Researcher: The target is an HMA (heavy-metal-associated) domain-containing protein from Acidobacteriaceae, possibly just one domain of it, and the binder is an antibody Fv.

Target sequence: MFRRKFLQLATLASAGALAPMDALATVKTATYHVKGFSCITCATGLDTMLAKEKGIQSSKSTYPEGLVKVAYDPKQTNERSIVAFITDLGFTVDSNPA

Starting design: VH: QVQLVQSGAEVKKPGASVKVSCKASGYNFTRYLISWVRQAPGQGLEWMGVILLDEVLKYAQKLQGRVTMTTDTSTSTAYMELRSLRSDDTAVYYCARHLSRPADVWGQGTTVTVSS VL: DIQMTQSPSSLSASVGDRVTITCRASEDIYDNLSWYQQKPGKAPKLLIYAADNLQTGVPSRFSGSGSGTDFTLTISSLQPEDFATYYCQQLYGPYTFGQGTKLEIK

Modelled complex:
Amino acid sequence: MFRRKFLQLATLASAGALAPMDALATVKTATYHVKGFSCITCATGLDTMLAKEKGIQSSKSTYPEGLVKVAYDPKQTNERSIVAFITDLGFTVDSNPA
Amino acid sequence: QVQLVQSGAEVKKPGASVKVSCKASGYNFTRYLISWVRQAPGQGLEWMGVILLDEVLKYAQKLQGRVTMTTDTSTSTAYMELRSLRSDDTAVYYCARHLSRPADVWGQGTTVTVSS
Amino acid sequence: DIQMTQSPSSLSASVGDRVTITCRASEDIYDNLSWYQQKPGKAPKLLIYAADNLQTGVPSRFSGSGSGTDFTLTISSLQPEDFATYYCQQLYGPYTFGQGTKLEIK
């Protein structure tokens, strides 16, 4: 899904200005099976909190299935930190992350 | 200890507004949602909405347009404002925190009485 | 909105009885159901979440079961302190409560 960050980068490439074309492509994705989604707004809440964390571009959770797809900048964060954030909130991450 | 402490009772006239506060302590306020639930005298529980920080995730459809939920993270306080009060808004108003578990900690309730 | 129908609306029972309270959803809510206990003049207290998970600090005589549309709260041996009103709540859609079940101790 298009994020504010992605749209801002496209805006910076406006006519008459040089913009760095490749500086904005450093995004990895990881998908986690998360348990503990006991309500629909719990999944939305997790996505909202993750999106505010350093290095997180986006998060999309499926409810009630618990599939959490996170897009992140590996220069600012990593999967261990993402999993720790999720588990600190009281959710369980099944199986090894990516 | 985890606590939610709400503001005191209010008496209002029809057409007025009320703003109830809910101060959290003993946990990281930024890591939990706050739900608002009300209960009219002798009646069941009615969910009103849920907020995370400055983002309202959902309002109950019945209240859409009359309710505003906000937070102040510097004081770990959630607010619920209900406008254009009617007599059937007379109720006890509760805040509750939740995330992985629904409504695991509740405030003590705030009685709002709407009468002419 | 998903309607939650509790039954019975009230019941009386003796200390030591096994009590069951049911909750039916108007559509499939999977296991997204919680149970609350409310004593007069007090805020509700979470008993059960995700249909069958006992909340920390809740006595083991309380249990939940069910999935889909039909759910049950069971108190295996009723105690005097269990006099209260019990509510179910679905959390699959815009959160709705059942109408409540008032449990009176004889």
């Amino acid at each position: 899904m298009f994020r504010r960050k992605f749209l801002q980068l496209a805006t910076l490439a406006s006519a008459g200005a040089l913009a760095p074309m490749d500086a904005l492509a450093t995004v990895k994705t990881a998908t986690y099976h998360v348990k503990g989604f006991s309500c629909i707004t719990c999944a939305t809440g997790l996505d909202t909190m993750l999106a505010k964390e350093k290095g997180i571009q986006s998060s999309k959770s499926t409810y009630p299935e618990g599939l959490v797809k996170v897009a992140y900048d590996p220069k600012q964060t990593n999967e261990r930190s993402i999993v720790a954030f999720i588990t600190d909130l009281g959710f369980t991450v099944d199986s090894n992350p990516a | 200890q985890v606590q939610l402490v709400q503001s005191g009772a209010e008496v209002k006239k029809p057409g007025a507004s009320v703003k109830v506060s809910c101060k959290a302590s003993g946990y990281n306020f930024t890591r939990y949602l706050i739900s608002w639930v009300r209960q009219a005298p002798g009646q069941g529980l009615e969910w009103m909405g849920v907020i995370l920080l400055d983002e309202v995730l959902k309002y109950a459809q019945k209240l859409q347009g009359r309710v505003t939920m906000t937070t102040d993270t510097s004081t770990s306080t959630a607010y619920m404002e209900l406008r254009s009060l009617r007599s059937d808004d007379t109720a006890v108003y509760y805040c509750a925190r939740h995330l992985s578990r629904p409504a695991d900690v509740w405030g003590q309730g705030t009685t709002v009485t709407v009468s002419s | 909105d998903i309607q939650m129908t509790q039954s019975p609306s009230s019941l009386s029972a003796s200390v030591g009885d096994r009590v069951t309270i049911t909750c039916r959803a108007s559509e499939d809510i999977y296991d997204n159901l919680s149970w609350y206990q409310q004593k007069p003049g007090k805020a509700p207290k979470l008993l059960i979440y995700a249909a069958d998970n006992l909340q920390t600090g809740v006595p083991s005589r309380f249990s939940g079961s069910g999935s889909g549309t039909d759910f049950t709260l069971t108190i295996s041996s009723l105690q005097p302190e269990d006099f209260a009103t019990y509510y179910c709540q679905q959390l699959y859609g815009p959160y709705t409560f059942g109408q409540g079940t008032k449990l009176e101790i004889k």

Where is the site?

Modeller: It spans a helical face, including T41, G45, M49 and L89, and neighbouring loops carrying S38, C39, Y63 and F91. Numbering runs sequentially along each chain. Every structure and outcome here is computed, not measured. Each variant is compared with the template, the best design so far, and its edits carry forward only if it becomes the template.

Researcher: Does heavy-chain R101L/P102Y make this a better binder?

Modeller: No, it is predicted to be far worse. Both original residues only graze the target's S38, and the variant has no reliable placement on the target. The edits may disturb the shape of CDR-H3, but their effects can't be separated.

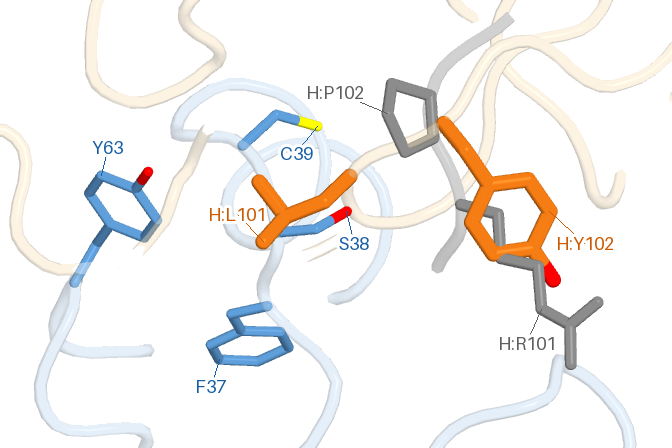
Heavy-chain R101L/P102Y laid onto the earlier design's pose near target S38, C39 and Y63, with old side chains gray, new ones orange and target residues blue. These views use one predicted model apiece and draw its polar contacts as dashes; the description keeps to bonds found in a majority of the models.

Researcher: Does light-chain N32G leave binding unchanged?

Modeller: No, predicted binding goes up, and this becomes the template. In CDR-L1, N32 packs against the target's Y63 and hydrogen-bonds to it, whereas glycine only brushes S38 and Y63. Light-chain L91 also loses its backbone hydrogen bond to Y63. Lost contacts don't explain a gain, though glycine may relieve crowding.

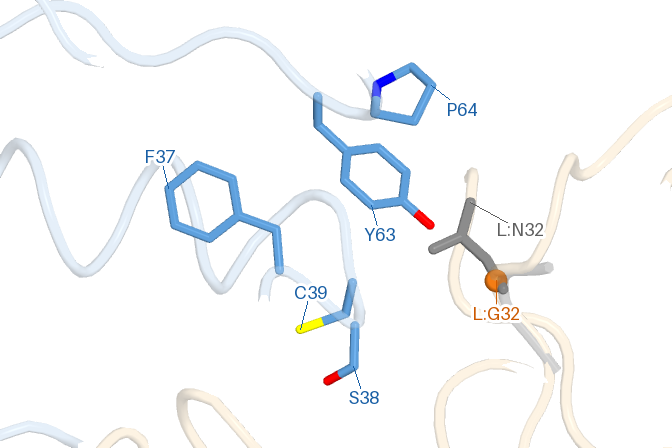
Light-chain N32G near target S38 and Y63.

Researcher: Does heavy-chain E55G with light-chain Y95P weaken the interaction?

Modeller: No, the modelled interaction is essentially unaffected, so the template stays. E55 in CDR-H2 loses a faint touch on the target's T48. Y95 in CDR-L3 packs against C39 and T41 and hydrogen-bonds to T41, while proline makes no lasting contact. The tyrosine seems more dispensable than it looks.

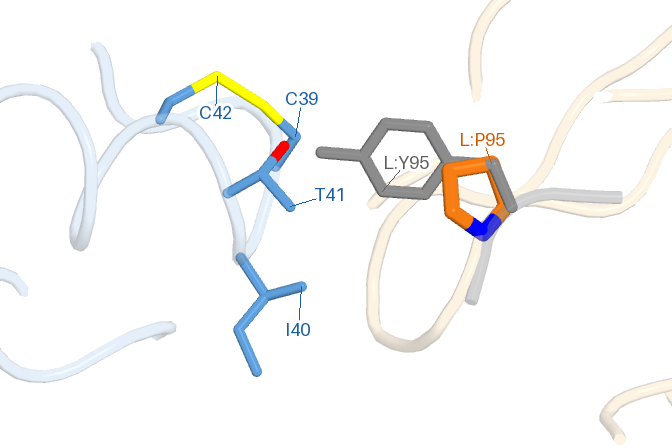
Light-chain Y95P beside target C39, I40 and T41.

Researcher: How does light-chain D31A change binding?

Modeller: It leaves predicted binding as is. This CDR-L1 aspartate only skims the target's Y63, and alanine has no consistent contact, so the charge apparently contributes little.

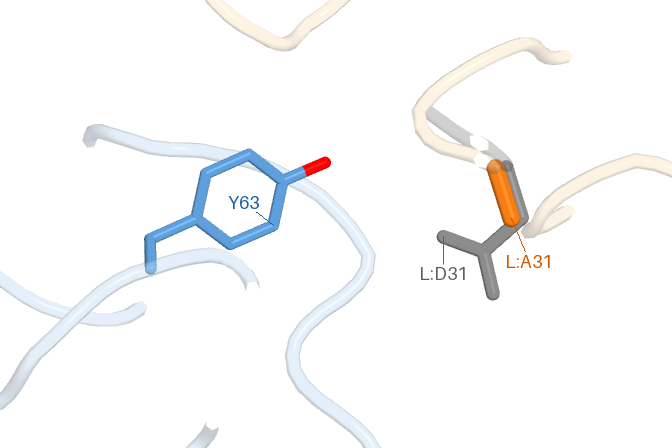
Light-chain D31A near target Y63.

Researcher: True or false: heavy-chain R31P with light-chain Y95F makes a weaker binder.

Modeller: True, it is predicted to be much weaker. R31 in CDR-H1 lies against the target's F85 and L89, while proline meets M49 and L89. F95 still packs against C39 and T41 but cannot keep the hydrogen bonds. Heavy-chain V50 also loses T41, and heavy-chain L99 loses M49. Since Y95 was replaceable earlier, I suspect R31P, though it isn't isolated.

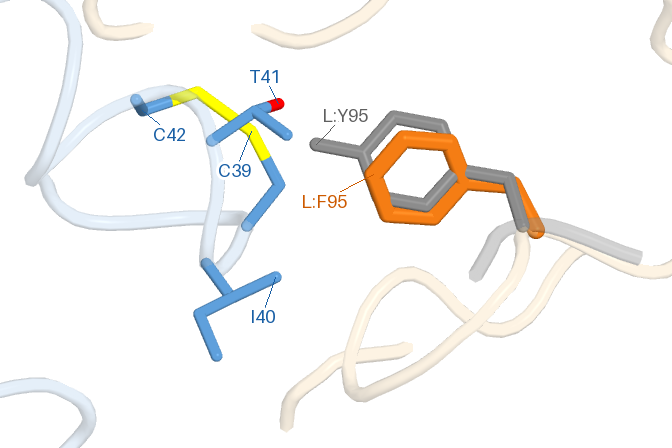
Light-chain Y95F beside target C39 and T41.

Researcher: Does heavy-chain L53Q with light-chain D31L improve the binder?

Modeller: No, it's no different in the prediction. Position 53 in CDR-H2 trades packing against the target's K52 for a hydrogen bond to it, and lysine's long chain and charged tip can suit either. Light-chain L31 loses the light touch on Y63, and heavy-chain R31 picks up M49.

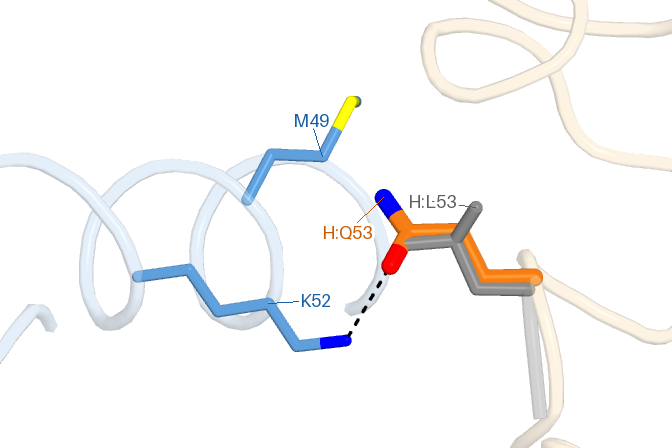
Heavy-chain L53Q near target M49 and K52.

Researcher: Is binding unchanged by light-chain L91A?

Modeller: Yes, it is computed to be about the same. Like leucine, alanine in this CDR-L3 position packs against the target's C39 and forms a backbone-to-backbone hydrogen bond with I40. The main chain seems to do most of the work.

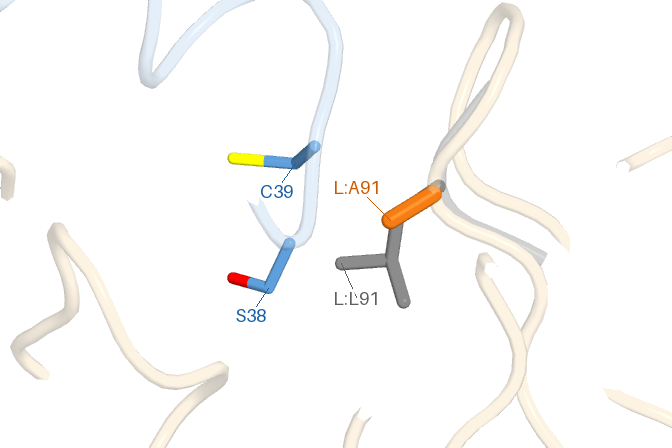
Light-chain L91A beside target S38 and C39.

Researcher: Does heavy-chain P102S weaken the interaction?

Modeller: Yes, it weakens the predicted interaction. In the template, P102 rests against the target's S38. Serine hardly reaches it, and heavy-chain S100 loses its packing against G90. Proline's ring restricts the backbone, so it plausibly holds CDR-H3 in a shape that fits these target loops.

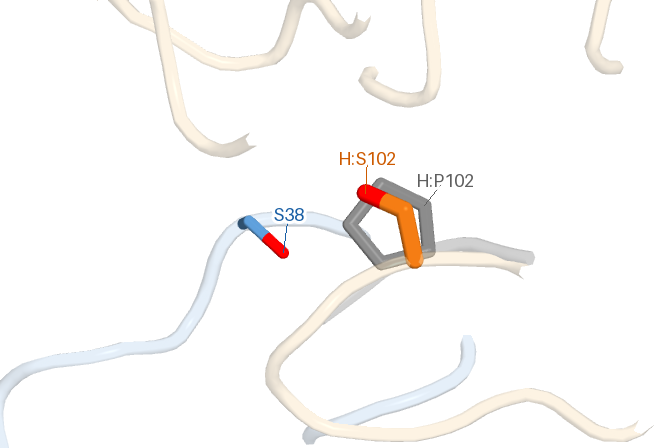
Heavy-chain P102S beside target S38.

Researcher: Briefly, what does light-chain Y30W/G32P do to binding?

Modeller: It erodes predicted binding. Tryptophan keeps the tyrosine's contact with the target's P64 and adds E65, and proline presses against Y63, which glycine only brushes. Light-chain Y95 gains I40, while heavy-chain L57 loses T44. Filling position 32 again may be the cost, but the tryptophan could also be responsible.

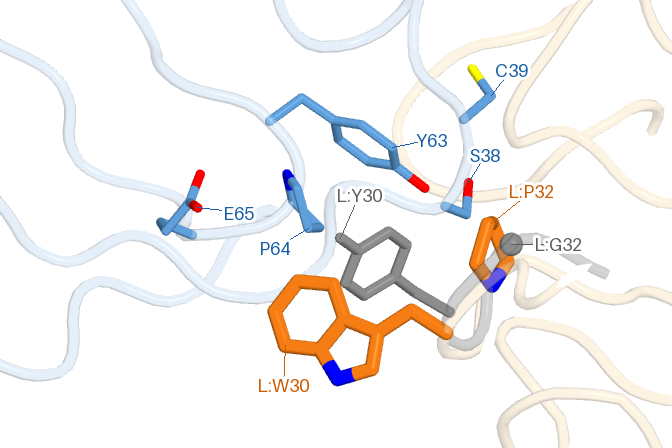
Light-chain Y30W/G32P near target Y63, P64 and E65.

Researcher: True or false: heavy-chain L33F weakens the binder.

Modeller: True, it is expected to bind more weakly. L33 in CDR-H1 sits against the target's T41, and phenylalanine extends to C42 and G45 as well. However, heavy-chain V50 loses T41 and heavy-chain L57 loses T44. The ring may be too bulky, pushing its neighbours off the helix.

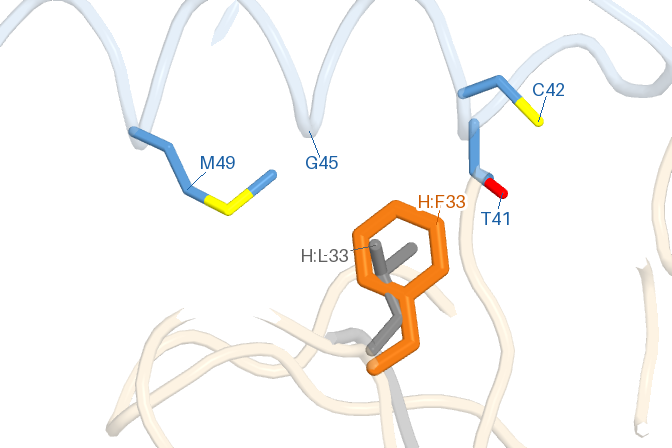
Heavy-chain L33F against target T41, C42 and G45.

Researcher: Does heavy-chain T30A make a better binder?

Modeller: No, it is predicted to be no different. Threonine and alanine both make only glancing contact with the target's M49, so this CDR-H1 position appears peripheral.

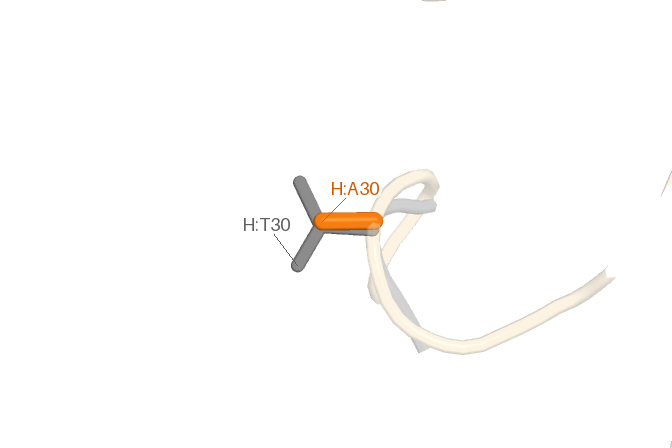
Heavy-chain T30A, with no target residue close enough to be drawn.

Researcher: Does heavy-chain R31L/P102G leave binding unchanged?

Modeller: No, predicted binding drops sharply. In the template, R31 packs against the target's F85 and L89, and P102 against S38. The variant has no dependable bound structure, so its contacts are unknown. Flexible glycine may loosen CDR-H3, as serine seemed to, and losing the arginine may add to the damage.

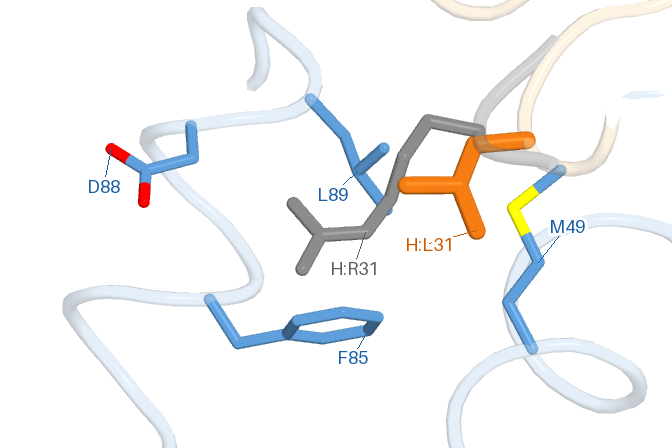
Heavy-chain R31L near target F85, D88 and L89.

Researcher: Does heavy-chain S100N with light-chain G93S weaken the interaction?

Modeller: No, the modelled interaction tightens, and both edits join the template. Asparagine keeps the serine's backbone hydrogen bond to the target's S38 and its packing against G90 and F91, and adds a hydrogen bond to the backbone of G90. Position 93 in CDR-L3 just grazes I40 either way, while light-chain Y95 gains packing there. The longer polar side chain at 100 is a plausible cause, but neither edit is tested alone.

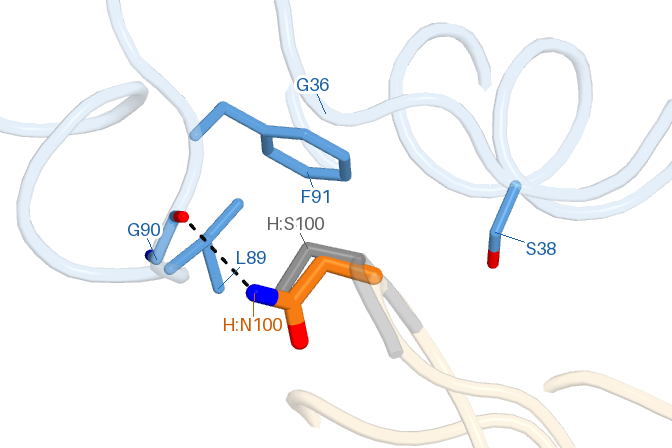
Heavy-chain S100N among target S38, G90 and F91.

Researcher: How does heavy-chain L52A/L99F change binding?

Modeller: It leaves computed binding about where it is. In CDR-H2, L52 covers the target's G45, T48 and M49, while alanine keeps only T48. In CDR-H3, phenylalanine keeps the leucine's hydrophobic contacts with M49, L89 and F91 and adds C42, G45 and L46. A loss and a gain may cancel.

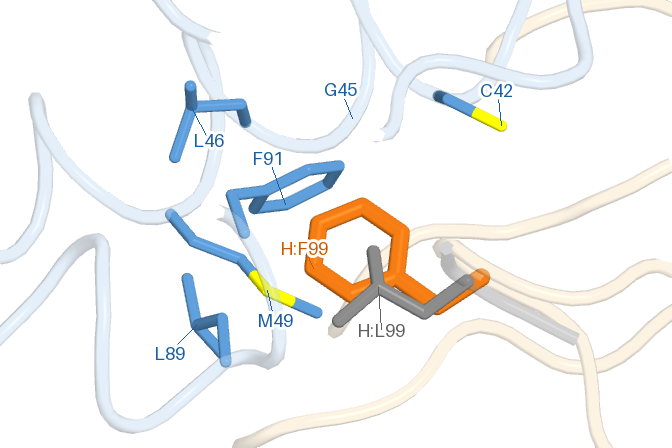
Heavy-chain L99F among target G45, L46, M49, L89 and F91.

Researcher: True or false: heavy-chain E55G with light-chain Y30S makes a weaker binder.

Modeller: False, its predicted binding barely shifts. Glycine again gives up the slight touch on the target's T48, and serine still packs against P64, so position 30 seems not to need a ring. Light-chain Y92 gains P64, while heavy-chain L57 loses T41.

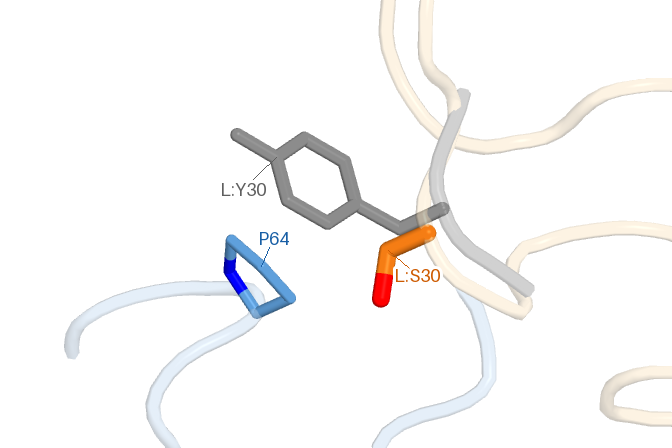
Light-chain Y30S beside target P64.

Researcher: Does heavy-chain L52I with light-chain Y95A make a better binder?

Modeller: Yes, it is predicted to, and it becomes the template. Isoleucine keeps the target's T48 and M49 but lets go of G45. Alanine gives up the tyrosine's packing against C39, I40 and T41 and its hydrogen bonding to T41. On the heavy chain, L33 gains G45, E55 settles against T48 and L57 loses T41. The helix may seat better after this repacking, but neither edit can be credited alone.

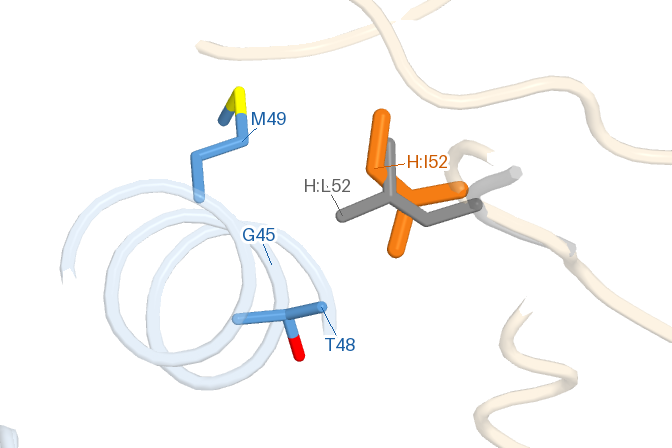
Heavy-chain L52I beside target G45, T48 and M49.

Researcher: Does heavy-chain L33Q leave binding unchanged?

Modeller: No, predicted binding goes down. Leucine packs against the target's T41 and G45. Glutamine keeps T41 and hydrogen-bonds to its backbone, but loses G45. Heavy-chain R31 gains a salt bridge with D88, while heavy-chain L99 loses F91. The polar gains apparently don't repay the lost packing. Taken with L33F, this suggests a spot suited to a medium-sized nonpolar side chain.

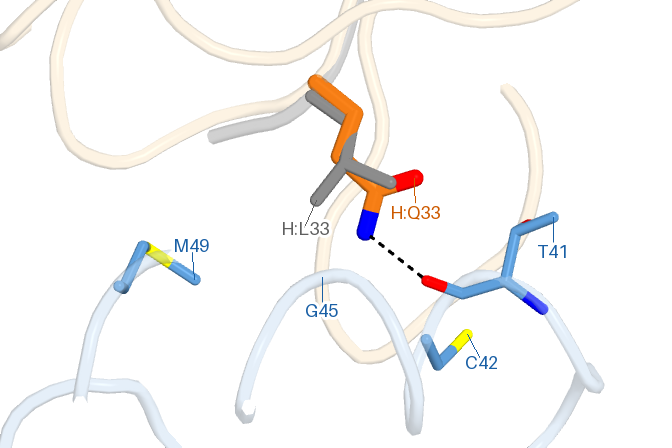
Heavy-chain L33Q beside target T41 and G45.

Researcher: Does heavy-chain L57I/H98Y weaken the interaction?

Modeller: No, it is essentially unaffected in the model, so the template stays. In CDR-H2, isoleucine keeps the target's T44 and adds T41. In CDR-H3, H98 hydrogen-bonds to T41, whereas tyrosine only skims C39 and C42. Heavy-chain N100 also loses its packing against G90. These changes may offset each other.

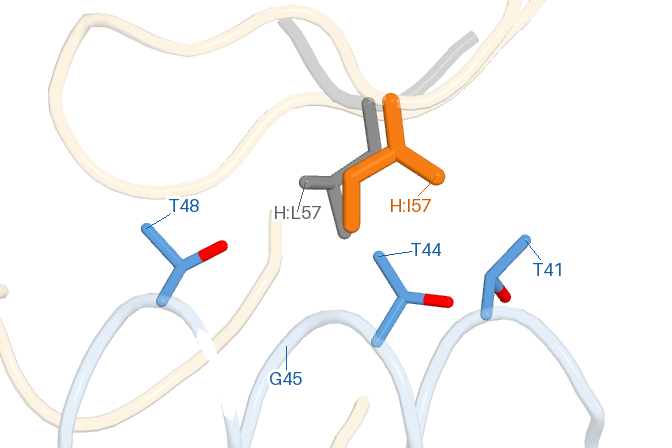
Heavy-chain L57I beside target T41 and T44.

Researcher: Which design is best overall?

Modeller: The one carrying heavy-chain L52I/S100N and light-chain N32G/G93S/Y95A. It is predicted to bind far better than the start, with a confidently modelled interface.

Final design: VH: QVQLVQSGAEVKKPGASVKVSCKASGYNFTRYLISWVRQAPGQGLEWMGVIILDEVLKYAQKLQGRVTMTTDTSTSTAYMELRSLRSDDTAVYYCARHLNRPADVWGQGTTVTVSS VL: DIQMTQSPSSLSASVGDRVTITCRASEDIYDGLSWYQQKPGKAPKLLIYAADNLQTGVPSRFSGSGSGTDFTLTISSLQPEDFATYYCQQLYSPATFGQGTKLEIK

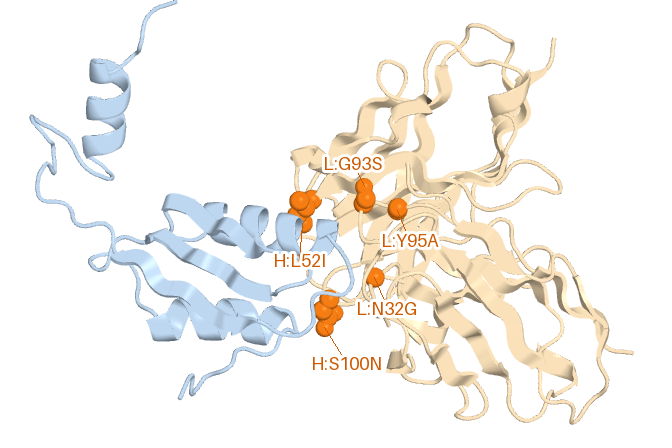
The whole final complex, with the target pale blue, the binder pale orange and side chains that differ from the start as orange spheres.

Researcher: So what does this target want from a binder?

Modeller: The predictions favor nonpolar heavy-chain packing along the helical face: leucine at 33 against T41 and G45, isoleucine at 52 against T48 and M49, and a hydrophobic residue at 99 against M49, L89 and F91. Heavy-chain V50 and L57 add cover at T41 and T44. At the target's loops, they favor heavy-chain P102 and, from a paired edit, N100 hydrogen-bonding to S38 and G90. Heavy-chain R31, against F85 and L89, looks worth keeping, though it is never changed alone.

On the light chain, they favor glycine at 32 near Y63 and a backbone hydrogen bond from 91 to I40, where leucine or alanine serves. Position 95 needs no tyrosine, and light-chain 31 and heavy-chain 30 and 55 appear tolerant.

They disfavor replacing heavy-chain P102, putting a bulky ring or a polar amide at heavy-chain 33, and probably crowding Y63 from light-chain 32. Extra contacts alone are a poor guide to predicted binding here, especially when they come at a neighbour's expense.